The binder covers a surface of an HxlR-family helix-turn-helix transcriptional activator from Bacillales. The site runs from a helical face, where aromatic, polar and charged side chains mingle, across neighbouring strands and out to a proline-rich loop.

Target sequence: MNIIPDQCQVNQALEIFVGKWKLLILLHLIANGTTRFGEFQRVIPTITPKVLTQQLRELEEENIIERHVYPEIPPKVEYTISTYGKTLEPIFTAMHTWGQNHLLYKQSRK

The starting design is a three-helix minibinder of 69 residues: SGAMSEAERRAQGLRDKRMFRRLYEENRDRLSESERRFFEAAFAKFDALKEPPTVEDIDAILYEAEVEQ

The predicted pose of the binder on its target:
């Protein structure tokens, strides 16, 4: 992997999911599958509906998640991670492992 | 980069609202009381908007109307 800081695609990848809420949304979709709007509110209780909708829209615009509106009564809106979005999972796994090791490293220095 | 313009967001929101209204009208005589209250709450929120709804407005309003039931 040749990394040139000014031209590095790592920064572009980070822009897809960096933000207060996007990582949590994506992790939930990967772990739990199809998720209704209200379930996101329960797992991220501090997010407002307007902010949640904006976060979901941005992920949808990048084709990372899919929004489905069903013409049932009452209508429902559901979200799934796309096939393309699932390709982020190895990256999240590596970040998780690194984060766990970093926490242990910090604790060992105290 | 948010690729969708404000106009595009409102066009999609309006299409979603129209589908939602058709669903209500086609089923009006078959709705339970809670379903009727859901639709009434949602349309009251749509009518309170100063401009046509964006897709963000649709999603938030559907959720808010659902939890009020």
């Amino acid at each position: 992997m040749n990394i040139i800081p000014d031209q590095c695609q790592v920064n572009q990848a980070l822009e897809i999911f960096v933000g207060k809420w996007k990582l949590l949304i994506l992790l939930h979709l990967i772990a739990n599958g199809t998720t209704r709007f209200g379930e996101f509110q329960r797992v991220i209780p501090t997010i407002t509906p307007k902010v949640l909708t904006q976060q979901l829209r941005e992920l949808e615009e990048e084709n990372i998640i899919e929004r489905h509106v069903y013409p049932e009564i009452p209508p429902k809106v559901e979200y799934t991670i796309s096939t393309y979005g699932k390709t982020l999972e190895p990256i999240f796994t590596a970040m998780h492992t690194w984060g766990q090791n970093h926490l242990l490293y910090k604790q060992s220095r105290k | 980069s948010g690729a969708m313009s404000e106009a595009e967001r409102r066009a999609q929101g309006l299409r979603d609202k129209r589908m939602f209204r058709r669903l209500y009208e086609e089923n009006r005589d078959r709705l339970s009381e809670s379903e009727r209250r859901f639709f009434e709450a949602a349309f009251a929120k749509f009518d309170a908007l100063k401009e046509p709804p964006t897709v963000e407005d649709i999603d938030a309003i559907l959720y808010e109307a659902e939890v009020e039931q």

Every structure and outcome here is computed, and none rests on a binding measurement. Mutations are always in the binder, and each variant is built from the best design so far and compared with it.

## K50P, V55T and D59S

What happens when the loop mutation K50P joins V55T and D59S in helix 3?

Predicted affinity holds steady, and the starting design stays. Binder position 50 makes no lasting contact either way, while Thr55 gains packing and a backbone hydrogen bond with target Arg67. Ser59 trades a salt bridge to that arginine for a hydrogen bond and loses touch with target Thr53. Gains and losses may cancel.

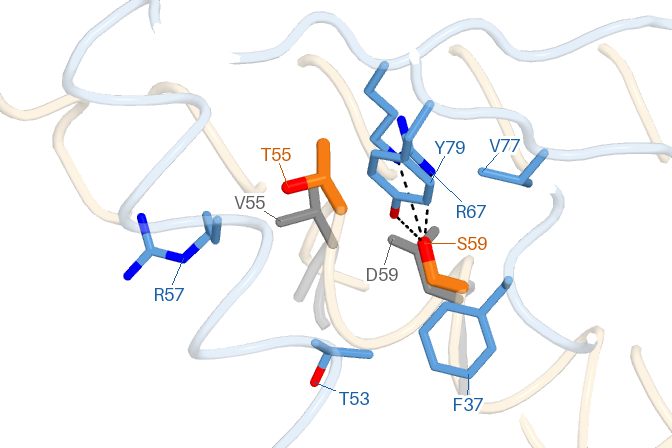
D59S and V55T, with old side chains in gray, new ones in orange, and target residues including Phe37, Arg67 and Tyr79 in blue. The close-ups each come from a single predicted structure, whose polar contacts are dashed; only those that persist from model to model count as bonds in the text.

## F20D, N27M and A60S

How do F20D and N27M in helix 1 fare with A60S in helix 3?

The variant ranks lower and is dropped. It has no reliable modelled pose, so only the old contacts offer clues: Phe20 lay against target Pro75, Asn27 met target Ile73, and Ala60 grazed the helical face. Putting a charge against proline's nonpolar ring could be costly, though the mutations cannot be separated.

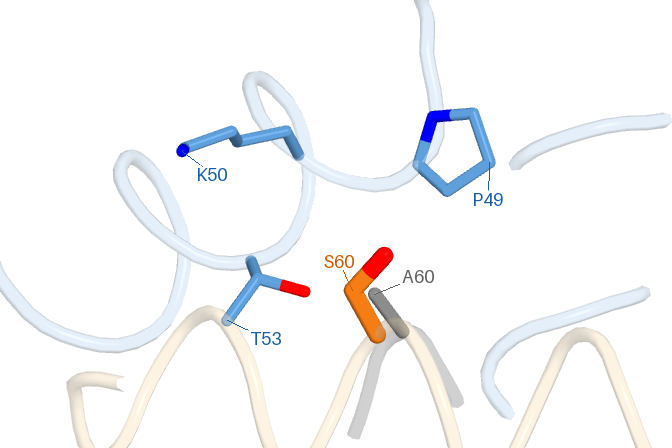
A60S beside target Pro49, Lys50 and Thr53.

## F20I, Y63H and E66D

Does combining F20I with Y63H and E66D in helix 3 matter?

Computed binding is about the same, so nothing carries forward. Ile20 still covers target Pro75. His63 keeps target Phe37 and Gly38 and hydrogen-bonds to Gln41, but misses Pro49, while Asp66 gives up a marginal contact with target Arg36. Smaller side chains seem adequate when most of the packing survives.

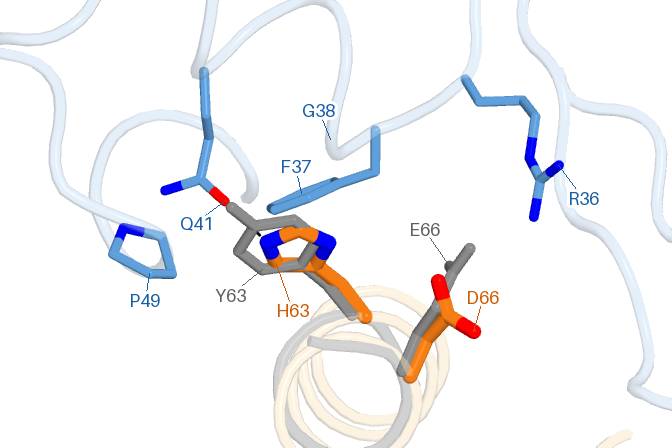
Y63H and E66D with target Arg36, Phe37, Gly38, Gln41 and Pro49.

## G2I, D16Q and L23K

What follows from G2I near the N terminus, plus D16Q and L23K in helix 1?

Predicted affinity falls, and the variant, whose placement is uncertain, is discarded. Gly2 was peripheral, Asp16 formed a salt bridge with target Arg67, and Leu23 nestled against the target's proline-rich loop. Lysine's charge plausibly suits that largely nonpolar patch poorly, although its effect is not isolated.

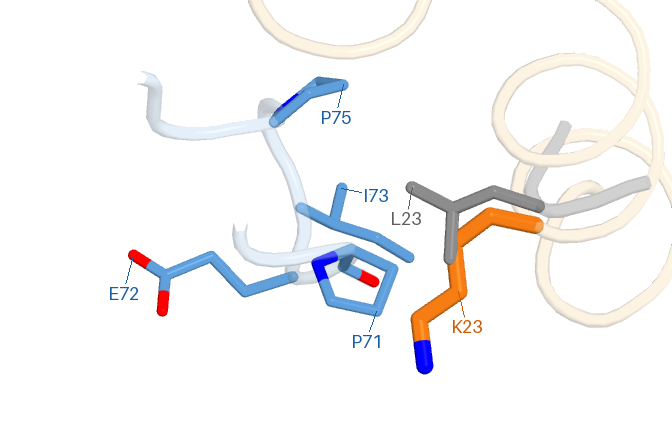
L23K with target Pro71, Glu72, Ile73 and Pro75.

## L23F, L31G and E35S

Where does the design rank with L23F in helix 1, L31G in the following loop and E35S in helix 2?

It ranks lower, leaving the start in place. All three original side chains touched target Ile73. Shrinking two and enlarging the third may spoil the cradle around it, but without a trustworthy pose this remains a guess.

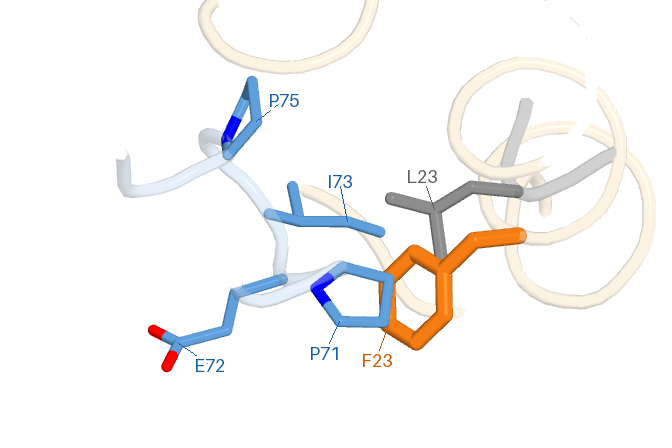
L23F at the target loop containing Pro71, Ile73 and Pro75.

## F39I

What does F39I do on its own in helix 2?

Predicted affinity is essentially unchanged, and Phe39 stays. Isoleucine preserves the packing against target Ile73 and Pro75 and also reaches Pro74. This position apparently needs no aromatic ring, provided a hydrophobic side chain covers the loop.

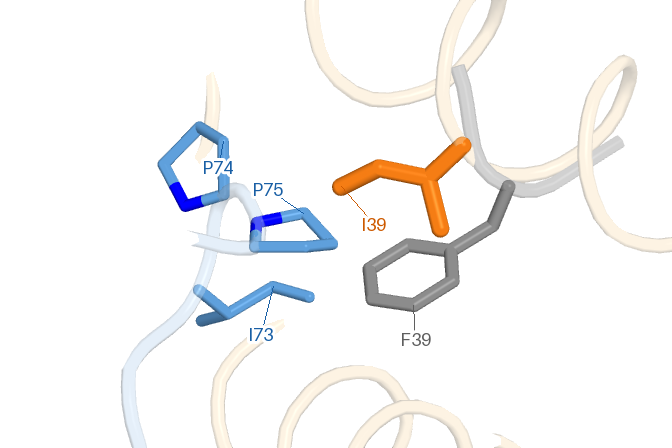
F39I beside target Ile73, Pro74 and Pro75.

## A60I

How does the design respond to A60I in helix 3?

Predicted affinity rises sharply, making this the best design so far. Alanine only brushed target Pro49 and Thr53, whereas isoleucine packs against both. The larger branched side chain probably fills spare room and buries the proline ring and threonine methyl group. The gain comes despite a lost salt bridge between binder Asp57 and target Lys50.

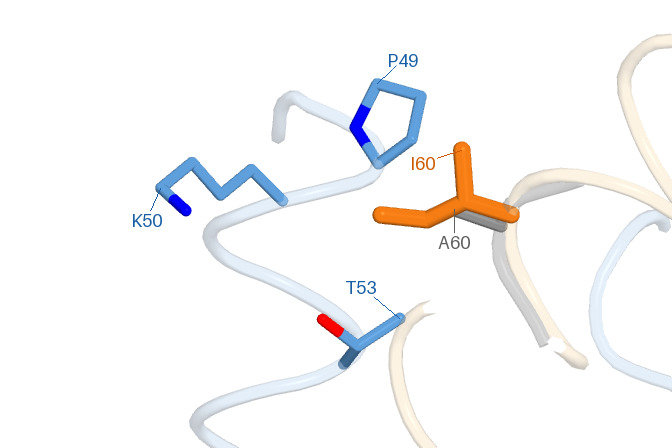
A60I with target Pro49, Lys50 and Thr53.

## V55D

What is the effect of V55D, early in helix 3?

The ranking hardly moves, so valine remains. Val55 rested against target Arg57 and Arg67; aspartate makes backbone hydrogen bonds to both and a salt bridge to Arg57. It also sits near target Glu60, where repulsion may offset those gains.

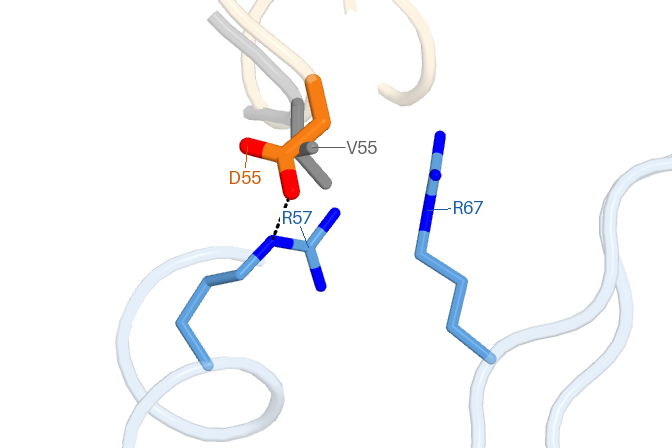
V55D beside target Arg57 and Arg67.

## E35M, D59Y and Y63V

What comes of E35M in helix 2 together with D59Y and Y63V in helix 3?

Computed binding goes down steeply, no dependable pose emerges, and the mutations are dropped. Glu35 had touched target Ile73. Asp59 had paired with target Arg57 and Arg67 and hydrogen-bonded to Tyr79, while binder Tyr63 covered the patch around target Phe37. A bulky neutral residue at 59 cannot make those salt bridges, a plausible cost, but any of the three may contribute.

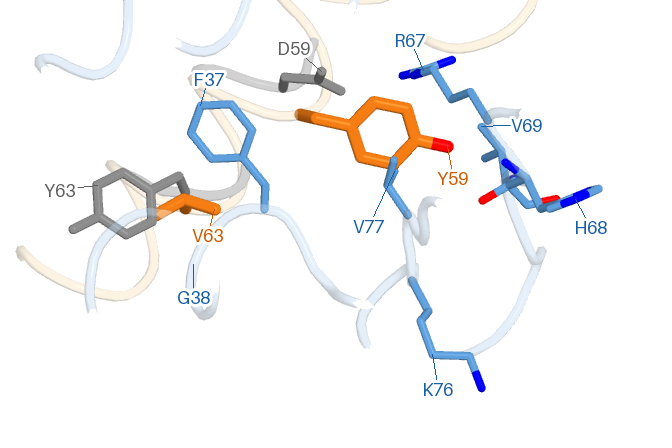
D59Y and Y63V laid onto the earlier design's pose, with target residues including Phe37, Gly38 and Arg67.

## E56Y

How does E56Y alone, in helix 3, compare?

It ranks far lower, and Glu56 is retained. Both side chains lie against target Thr53 and Arg57, and tyrosine even adds a hydrogen bond to target Glu60, so the contacts do not readily explain the drop. One possibility is that target Arg57 favors a negative charge here.

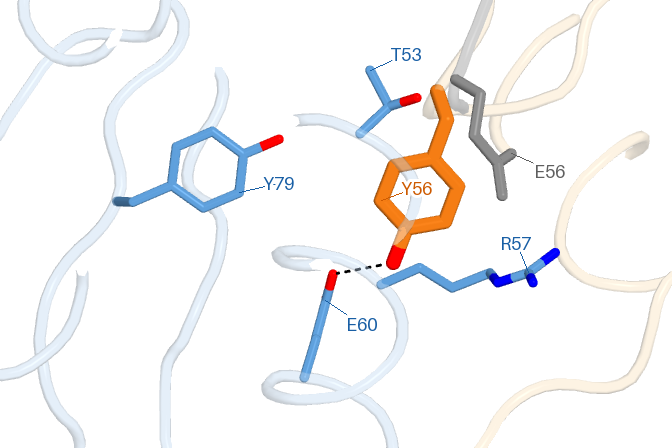
E56Y with target Thr53, Arg57, Glu60 and Tyr79.

## V55P

What happens when V55P places a proline near the start of helix 3?

Computed binding goes up, and V55P joins A60I in the best design so far. Valine's packing against target Arg57 and Arg67 gives way to a backbone hydrogen bond with Arg67. Threonine and aspartate made that bond in variants that gained nothing, so the benefit may instead come from proline's rigidity, which often suits a helix's first turn.

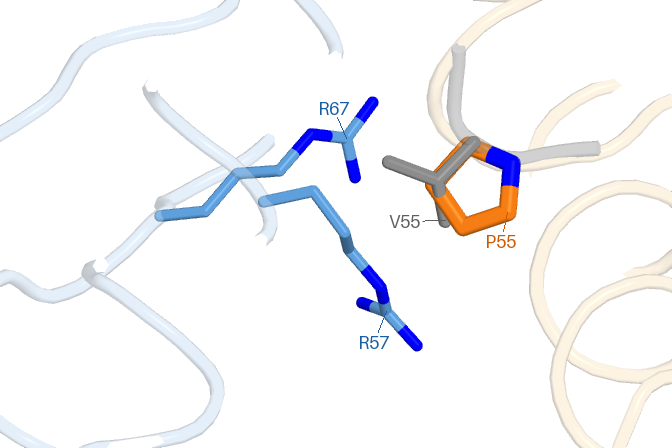
V55P next to target Arg57 and Arg67.

## L23G

What does L23G, in helix 1, do to the design?

Predicted affinity falls, so leucine stays. Leu23 packed against target Pro71, while glycine merely skims Ile73. Binder Asn27 and Leu31 also lose their hold on target Ile73, suggesting that the leucine helps seat its neighbours. Glycine may loosen the helix too.

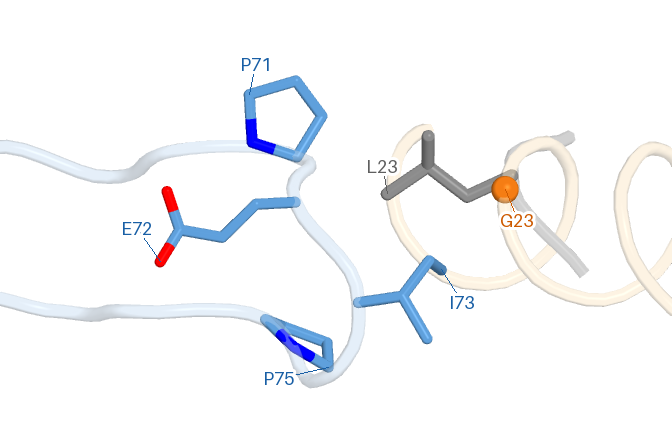
L23G with target Pro71, Glu72, Ile73 and Pro75.

## G2L, E56L and D59E

How does N-terminal G2L fare alongside E56L and D59E in helix 3?

The variant ranks much lower and is set aside. Binder position 2 has no stable contact before or after. Glu59 keeps aspartate's links to target Arg67 and Tyr79 and packs more widely, while Leu56 keeps its packing but forfeits a salt bridge to target Arg57. That lost charge would fit the E56Y result, though crowding by the longer Glu59 is also possible.

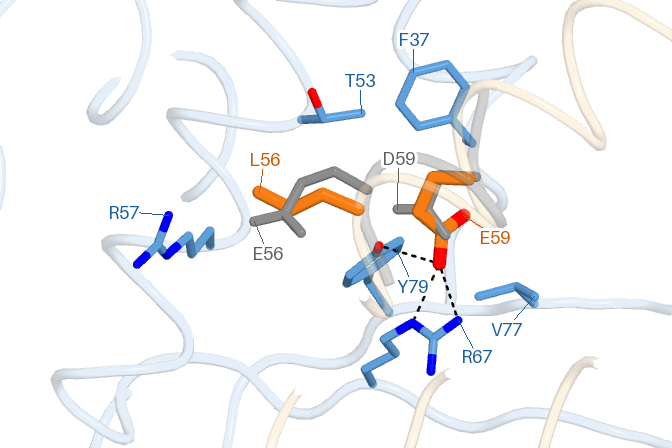
D59E and E56L with target residues including Thr53, Arg57, Arg67 and Tyr79.

## M4G, P55N and E56L

What if E56L comes with M4G, near the N terminus, and P55N?

Predicted affinity drops a long way, and none is kept. Gly4 loses only a glancing contact. Asn55 retains the backbone hydrogen bond to target Arg67 but lacks proline's stiffness, and Leu56 again cannot form the salt bridge to target Arg57. Both changes could contribute.

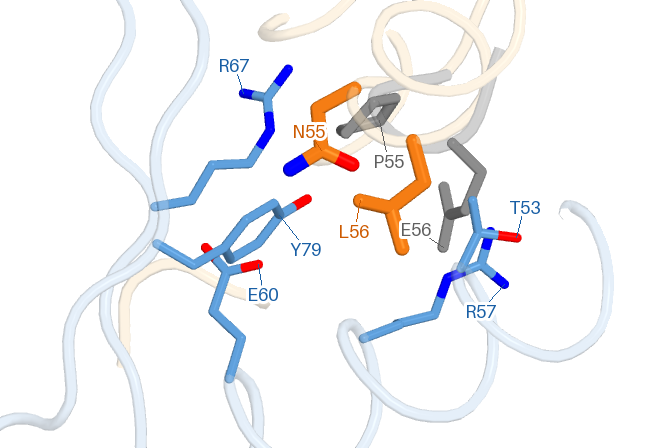
E56L and P55N with target residues including Thr53, Arg57 and Arg67.

## Y63E

Does Y63E, late in helix 3, shift the ranking?

It stays about level, and tyrosine remains. Glutamate still lies against target Phe37 and Gly38 but no longer reaches Gln41 or Pro49. The ring's additional contacts therefore seem to add little.

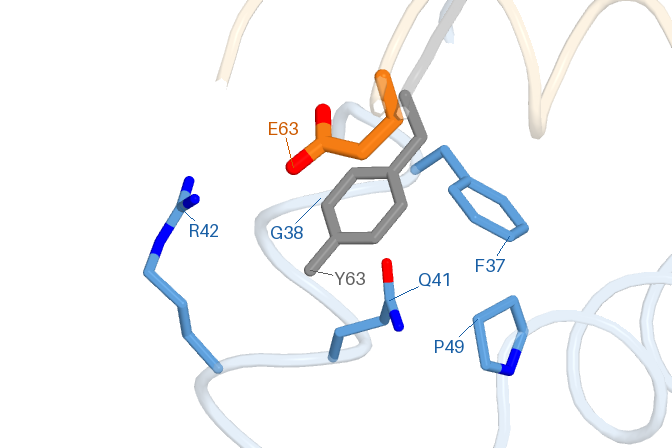
Y63E with target Phe37, Gly38, Gln41, Arg42 and Pro49.

## L23F

What does L23F do by itself in helix 1?

Computed binding goes down, so Leu23 is kept. Leucine touched target Pro71, and phenylalanine adds Glu72 and Ile73, while binder Glu66 loses its salt bridge to target Arg36. The larger ring may shift how the binder sits; more contact need not mean a better fit.

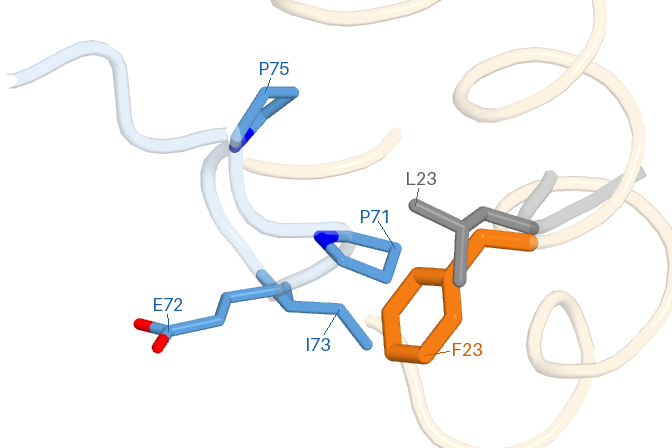
L23F beside target Pro71, Glu72, Ile73 and Pro75.

## R36V, A48N and P55V

How do R36V and A48N in helix 2 combine with P55V?

The combination ranks lower and is not adopted. Binder positions 36 and 48 make no persistent target contact in either form. Val55 packs against target Arg67 but lacks the backbone hydrogen bond. Undoing V55P is the likeliest cause, given its earlier effect alone, though the other mutations could affect the fold.

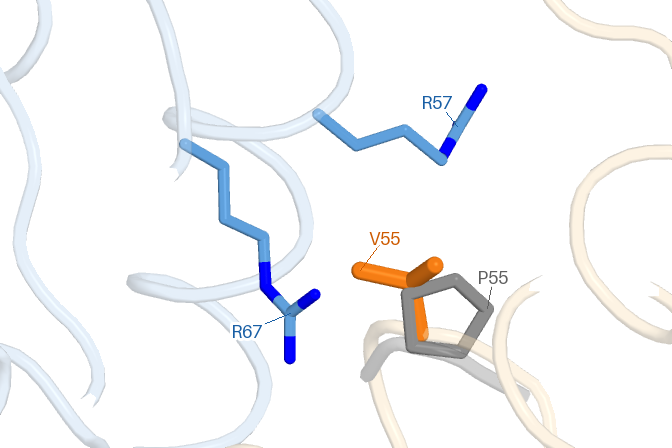
P55V with target Arg57 and Arg67.

## D16Q

What is the result of D16Q alone in helix 1?

Predicted affinity barely changes, and the mutation is left out. Glutamine replaces the salt bridge to target Arg67 with a hydrogen bond and still touches Val69. A neutral polar partner appears sufficient here.

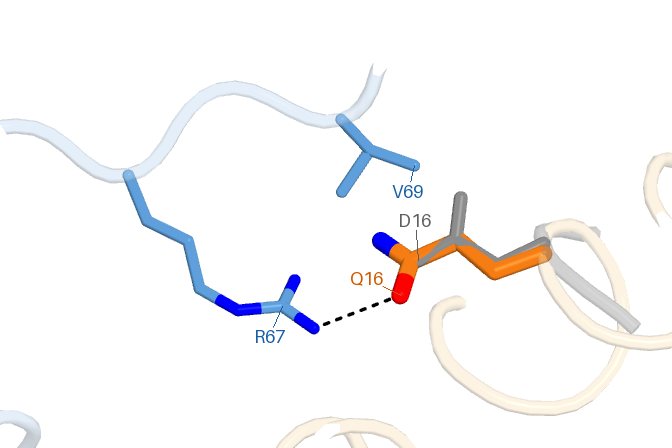
D16Q beside target Arg67 and Val69.

## D16E, F20I and P52E

What happens with D16E and F20I in helix 1, plus P52E in the loop before helix 3?

Predicted affinity rises, and all three carry forward. Glu16 keeps the salt bridge to target Arg67 and the contact with Val69. Ile20 holds target Pro75 but releases Val69, and binder Leu23 now reaches Pro75 too. Position 52 has no regular target contact either way. These modest changes do not clearly explain the gain, and no single mutation can take the credit.

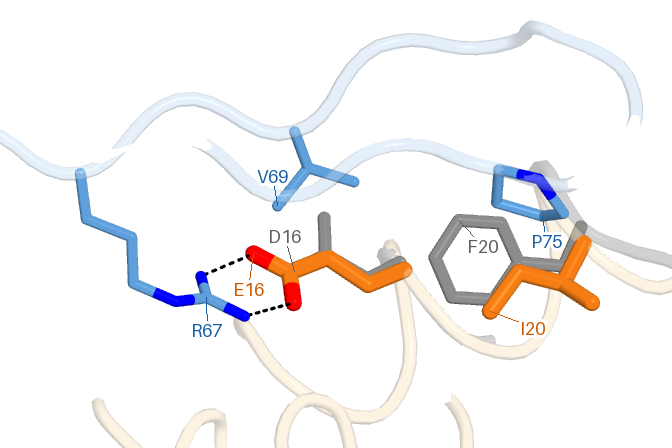
D16E and F20I with target Arg67, Val69 and Pro75.

## The resulting design

The overall best design carries D16E, F20I, P52E, V55P and A60I. It ranks far higher than the start, and its interface is predicted with confidence.

Final sequence: SGAMSEAERRAQGLREKRMIRRLYEENRDRLSESERRFFEAAFAKFDALKEEPTPEDIDIILYEAEVEQ

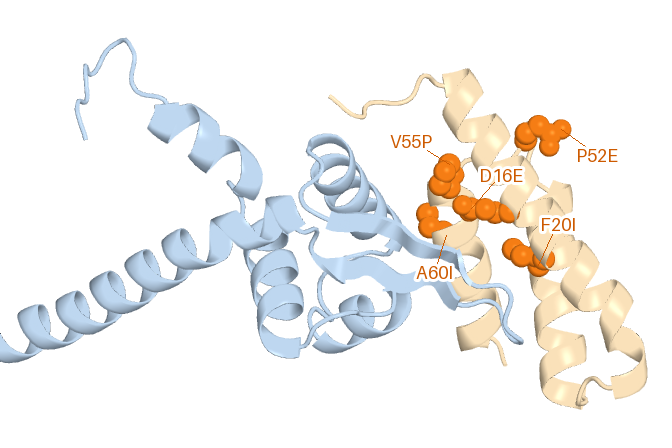
The final complex, with the target pale blue, the binder pale orange and side chains that differ from the start as orange spheres.

## What this target wants

Against the target's helical face and strands, the predictions favor a binder helix with proline at 55, glutamate at 56 beside target Arg57, and a substantial hydrophobic side chain, isoleucine, at 60 over target Pro49 and Thr53. Binder Asp59 links target Arg67 and Tyr79, although it is never varied alone.

Around the target's proline-rich loop, they favor mostly nonpolar packing: leucine at binder position 23, and phenylalanine or isoleucine at 20 and 39. Position 16 accepts an acid or glutamine facing target Arg67, and 63 tolerates smaller polar residues.

The predictions argue against replacing binder Glu56 with a neutral hydrophobic or aromatic residue, and against glycine or phenylalanine at 23. Combined mutations also suggest, less firmly, avoiding charge at 20 and 23 and extra bulk at 59.